Student: The target is a DNA-binding phage zinc finger domain-containing protein from Lambovirus: MQQDVINVTCPRCKARPGEQCGGRAKLDMAGNRIHAARASRYCEAFNLAVDAWGHLKISAENVSLGQTDPKRIAYHREQFSKKMDKVRALI

The starting nanobody, numbered sequentially, is: EVQLVESGGGLVQAGDSLRLSCTASGRTSSFYPMAWFRQAPGKEREFVSVIFPFVGIADYADSVRGRFSISADSAKNTVYLQMNSLKPEDTAVYYCAVGSGFNANLLDKREGYDHWGQGTQVTVSS

Predicted complex (target, then binder):
Amino acid sequence: MQQDVINVTCPRCKARPGEQCGGRAKLDMAGNRIHAARASRYCEAFNLAVDAWGHLKISAENVSLGQTDPKRIAYHREQFSKKMDKVRALI
Amino acid sequence: EVQLVESGGGLVQAGDSLRLSCTASGRTSSFYPMAWFRQAPGKEREFVSVIFPFVGIADYADSVRGRFSISADSAKNTVYLQMNSLKPEDTAVYYCAVGSGFNANLLDKREGYDHWGQGTQVTVSS
């Protein structure tokens, strides 16, 4: 989680994955120079990914319970795909 | 270019445990799924397990659920497959794969994965 912030592009200084932020970036708990905007983008991507995964879990639970309504299954799978597309755009 | 290297395979007895490792190098992201597949002689490659390393959420094929456990160490770009209570039918070449993660219907399909390792042999004798 926190160690993955350095693995997304910084929206402020454009530091690439694995690169420290430049300028007046602050040190995080692991000693990496990280702009607040980079950490914020990572948190946004993380929350979207957790939300997306939740839809897959709901779809699988419905099938396990014998609730195989194609519209409900398709809805949750579509939500997963949409949210993962947004995650891809953030990282 | 993403490169995947599996390790940890070997010959064991039924009931034994093994831990496989898959180390990714090159450009990869913990947001994409990483999976294990296996291929027994004369059979098609079949899904074993998947993990989304970023969120730490995993799933398993029914044949291994409760016996196998997938985990990730994002700092090392490594995914592990802990295989317990091994059976002769688990004998196969085990492959690590990295996918896009953007089509839910393909997470348990080889078509959902863009990059593959060369495989590691697991042999379970009775």

Tutor: All structures and binding effects here are computed, not measured.

Student: What does R to I at position 27 do? This CDR1 arginine rests on target P17 and hydrogen-bonds to its backbone.

Tutor: The mutation is predicted to be neutral. I27 makes no lasting contact, so the arginine's hydrogen bond seems dispensable. The starting design remains the reference.

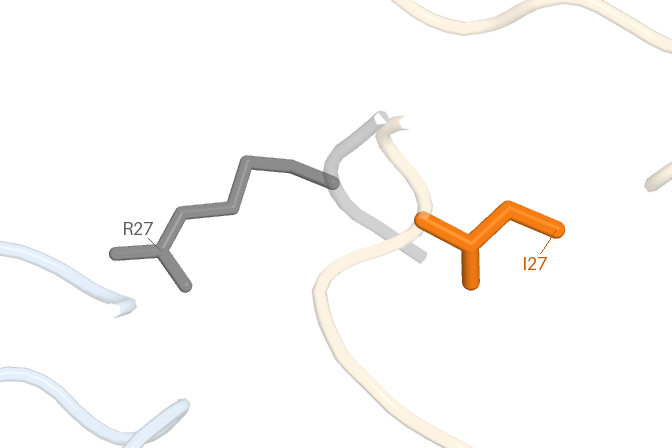
R to I at position 27, without nearby target residues; close-ups show old side chains gray, new ones orange and target residues blue. These views use one predicted model apiece and draw its polar contacts as dashes; a bond that most other predictions lack is treated as absent in the text.

Student: Next come F to A at position 31 and Y to E at position 32. F31 touches target A45, A49, V87 and I91, while Y32 grazes R88.

Tutor: The predicted effect is positive, and both enter the reference. A31 touches R88 and I91, and E32 forms a salt bridge with R88. Binder F54 gains V87 and I91, perhaps using space F31 vacates. Charge pairing and repacking could both contribute.

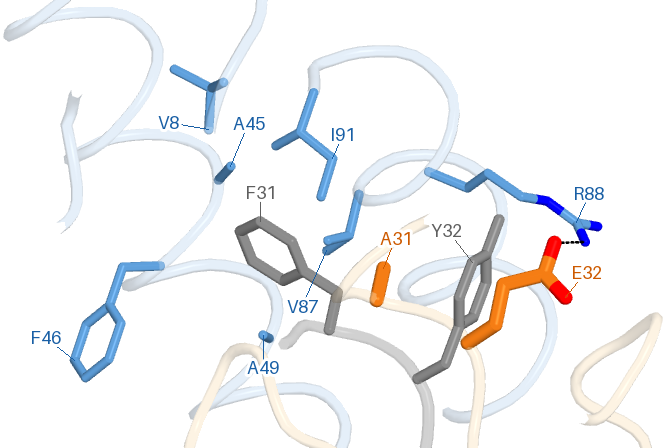
Mutations at positions 31 and 32, with target A45, A49, V87, R88 and I91.

Student: And F to R at position 102, in CDR3? F102 lies against target M84, D85 and R88, its backbone hydrogen-bonding to S81.

Tutor: That is predicted to destabilize the complex severely. No reliable pose emerges. Arginine probably loses the ring's packing and puts positive charge beside R88.

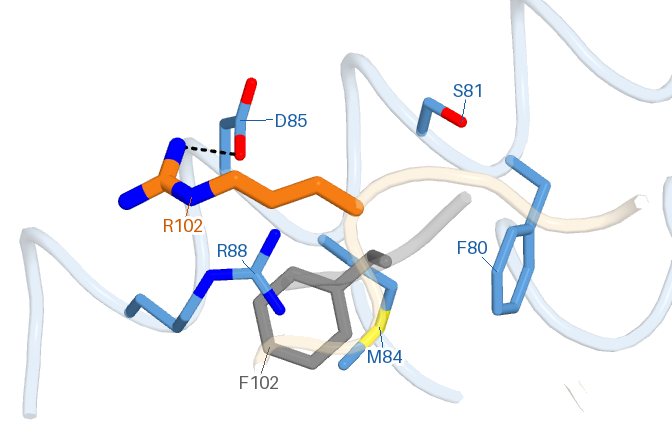
F to R at position 102, with target F80, S81, M84, D85 and R88.

Student: What about F to W at position 52 with G to S at position 101? F52 contacts target W53 and F80; G101 brushes R88.

Tutor: Together they are predicted to improve binding, so both are kept. W52 additionally reaches target L56, while S101 has no steady partner. Binder F102 gains F80 but loses its hydrogen bond. The larger ring plausibly covers more hydrophobic surface, though neither mutation is tested alone.

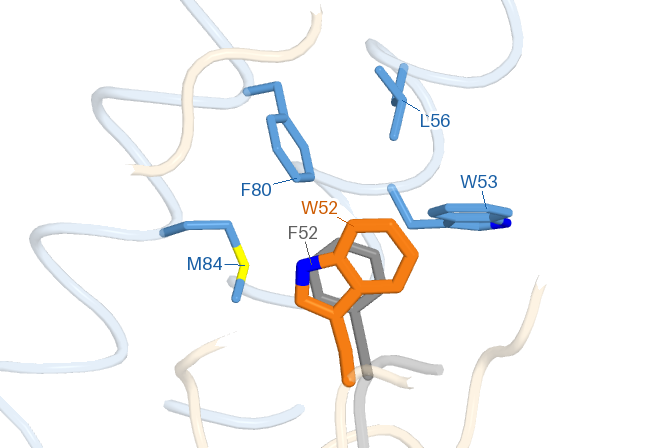
F to W at position 52, with target W53, L56, F80 and M84.

Student: The next trial has E to Y at position 32 and F to L at position 102. E32 pairs with target R88; F102 spans F80, S81, M84, D85 and R88.

Tutor: The predicted effect is strongly negative, with no dependable pose. Removing either the charge or the ring might be responsible.

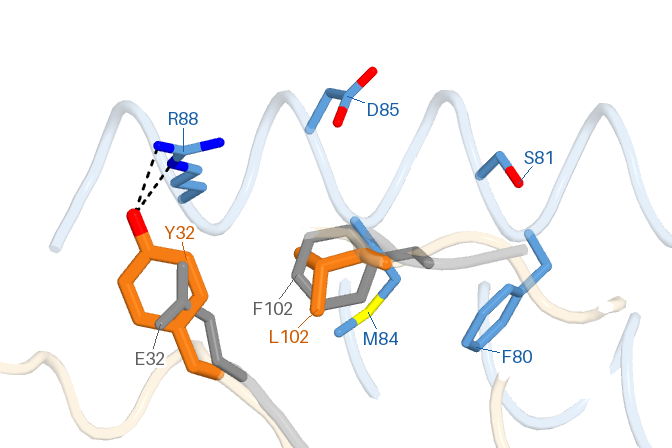
Mutations at positions 32 and 102, with target F80, M84 and R88.

Student: In CDR2, how about F to R at position 54 and I to L at position 57? F54 touches target V8, Y42, A45, F46, A49, V87 and I91; I57 touches W53.

Tutor: They are predicted to impair binding greatly. The nanobody docks differently, with R54 retaining only F46 and L57 meeting target K26 and A36. A charge in that hydrophobic pocket is the likelier cause, but the pair leaves this unproven.

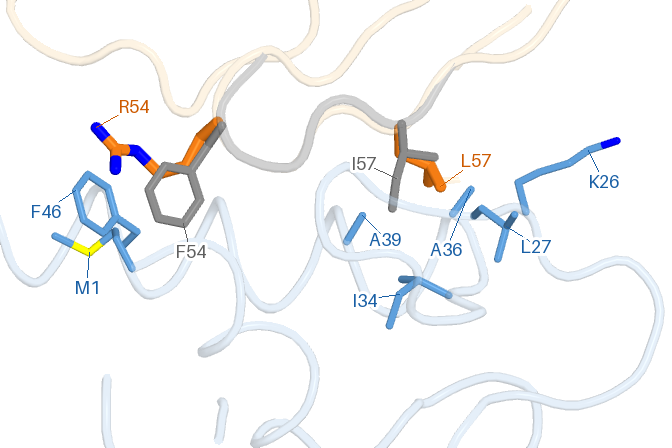
Mutations at positions 54 and 57, with target K26, A36 and F46.

Student: Consider A to H at position 31 and S to D at position 100. A31 leans on target R88, to which the S100 backbone hydrogen-bonds.

Tutor: This pair is predicted to be highly deleterious, leaving the pose uncertain. Histidine may crowd the repacked site, or aspartate may disturb CDR3, even though its charge complements R88.

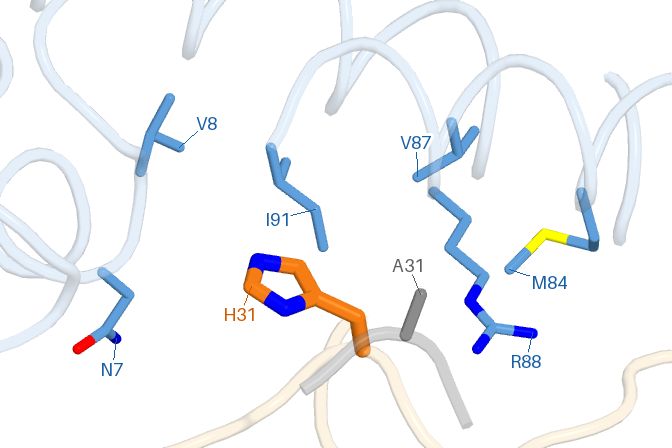
A to H at position 31, with target M84, V87, R88 and I91.

Student: And S to H at position 30, where serine only skims target I91?

Tutor: The predicted effect is negative. H30 reaches target N7, but binder F102 loses F80. A new contact at the edge may come at the center's expense.

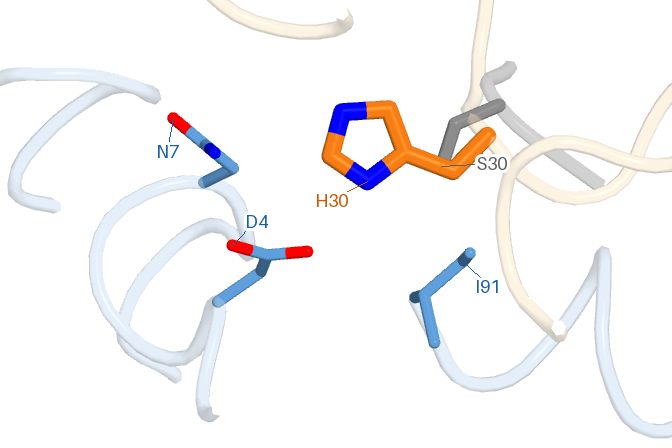
S to H at position 30, with target D4, N7 and I91.

Student: What happens with V to I at position 55 and F to W at position 102? V55 touches target A49; F102 sits along the F80 to R88 helix.

Tutor: They are predicted to destabilize the complex greatly. I55 adds target F46 and W53, but W102 loses F80 and R88, and binder S29 and E32 stop packing on R88. The added bulk may loosen the fit around that arginine.

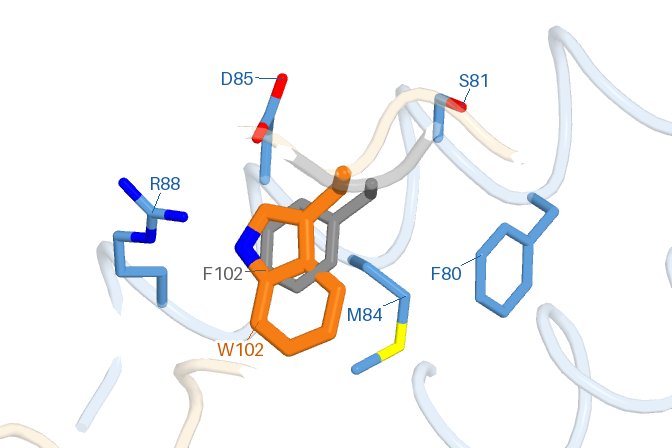
F to W at position 102, with target F80, M84 and R88.

Student: What of E to Q at position 32 alone, where glutamate makes the salt bridge with target R88?

Tutor: It is predicted to impair binding severely, and no convincing pose remains. Glutamine is similar in size but uncharged, which suggests the negative charge itself matters.

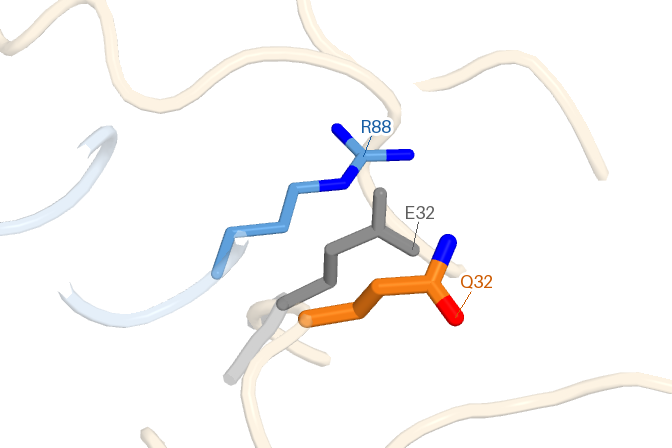
E to Q at position 32, with target R88.

Student: Take S to A at position 30 with F to W at position 102. S30 grazes target I91, and F102 covers F80 through R88.

Tutor: The combination is predicted to be strongly deleterious. A30 still grazes I91. W102 touches F80 and M84, but packing on R88 by binder positions 29, 32 and 102 disappears again. That repetition points toward tryptophan.

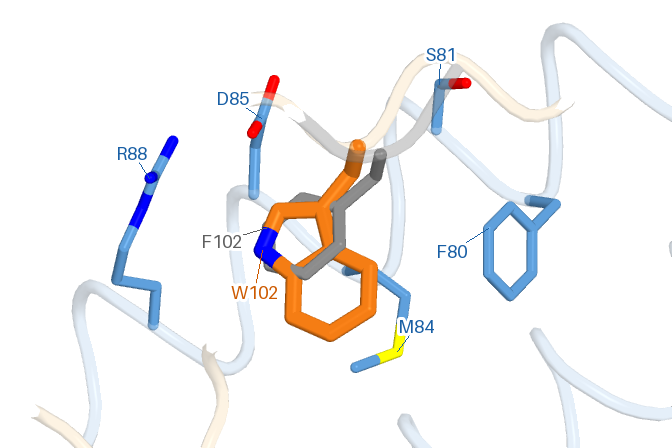
F to W at position 102, with target F80, M84, D85 and R88.

Student: How about S to Q at position 100, whose backbone bonds to target R88?

Tutor: The predicted effect is neutral, so the reference stays. Q100 keeps that hydrogen bond, presumably because it needs no particular side chain.

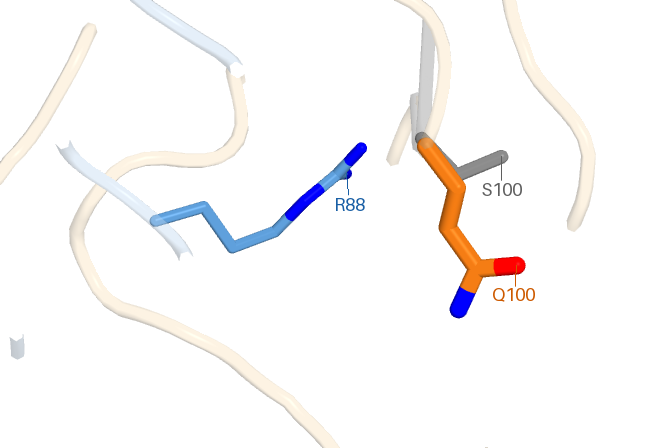
S to Q at position 100, with target R88.

Student: Now F to L at position 102 and N to G at position 105? F102 lines the target helix around M84, and N105 hydrogen-bonds to R77.

Tutor: The predicted effect is sharply negative, without a trustworthy pose. Losing the ring, removing the hydrogen bond or loosening CDR3 with glycine could each contribute.

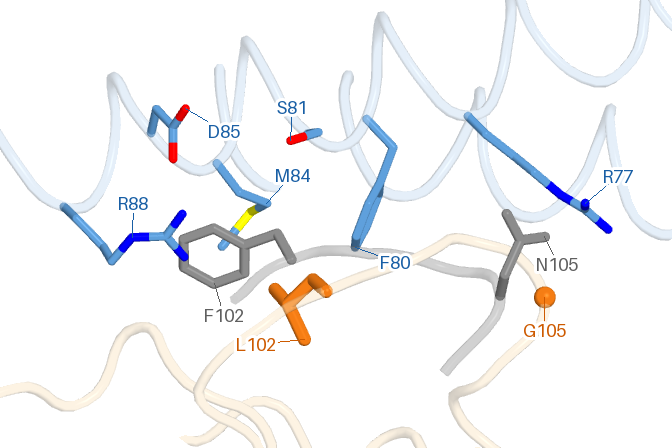
F to L at position 102 and N to G at position 105, with target R77, F80, M84 and R88.

Student: And M to F at position 34 with F to L at position 102? M34 has no regular target contact, while F102 extends from F80 to R88.

Tutor: These are predicted to impair binding greatly. F34 makes no steady contact either. L102 keeps M84, D85 and R88 but loses F80, and binder S29 and E32 no longer pack on R88. Leucine fares badly with three different partners, suggesting it cannot replace the flat ring.

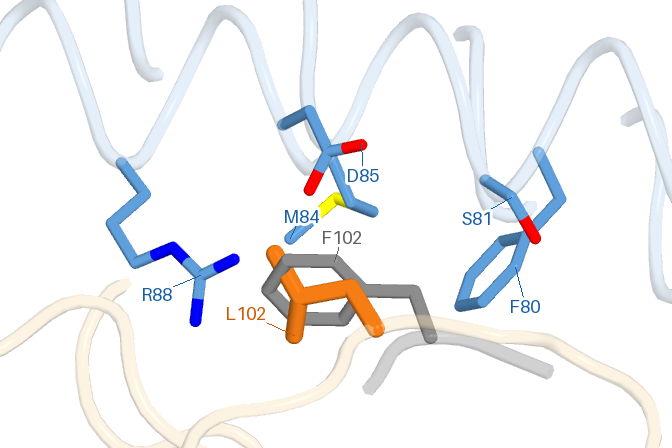
F to L at position 102, with target F80, M84, D85 and R88.

Student: What does I to G at position 57 do? The isoleucine rests against target W53.

Tutor: It is predicted to be beneficial and joins the reference. G57 hardly reaches W53, while binder V55 gains target V50. Less bulk or a more flexible backbone may let CDR2 settle closer.

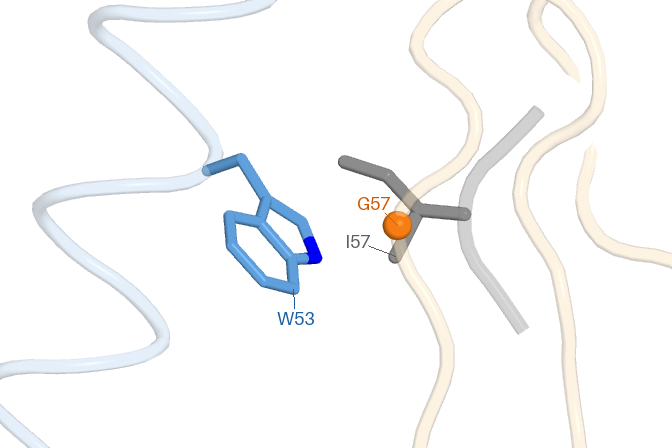
I to G at position 57, with target W53.

Student: Then G to A at position 57 and F to I at position 102? G57 brushes target W53; F102 contacts F80, S81, M84, D85 and R88.

Tutor: The pair is predicted to destabilize the complex severely. A57 restores packing on W53, but I102 loses D85 and R88. Branched isoleucine probably fits the helix poorly, though alanine may share the blame.

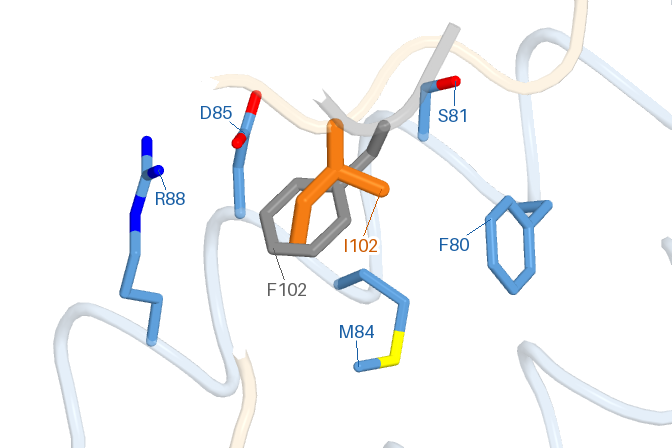
F to I at position 102, with target F80, M84, D85 and R88.

Student: Which design is best overall?

Tutor: The current reference, carrying A31, E32, W52, G57 and S101. It is predicted to bind far better than the start, with a moderately confident interface: EVQLVESGGGLVQAGDSLRLSCTASGRTSSAEPMAWFRQAPGKEREFVSVIWPFVGGADYADSVRGRFSISADSAKNTVYLQMNSLKPEDTAVYYCAVGSSFNANLLDKREGYDHWGQGTQVTVSS

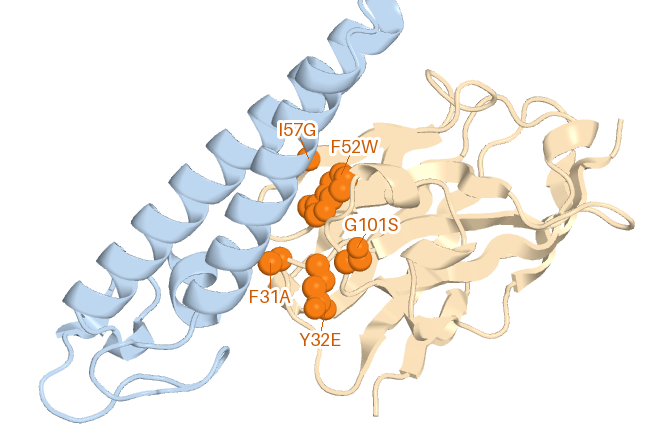
The final complex, target pale blue and binder pale orange, with mutated side chains as orange spheres.

Student: What does this target want from a binder?

Tutor: The predictions favor hydrophobic packing on its helices, plus a negative charge for R88. Binder E32 supplies that charge, supported by the backbone of position 100. Three aromatic side chains provide much of the packing: F54 in the pocket around target F46, A49 and V87; W52 against W53, L56 and F80; and F102 along F80 to R88. Binder N105 adds a hydrogen bond to R77.

Small residues are favored at binder position 57 and, less certainly, 31, while 27 tolerates isoleucine and 100 glutamine. The predictions argue against neutralizing E32, histidine at 30 and probably arginine at 54. They also favor leaving F102 alone, since every design replacing it is predicted to bind far worse.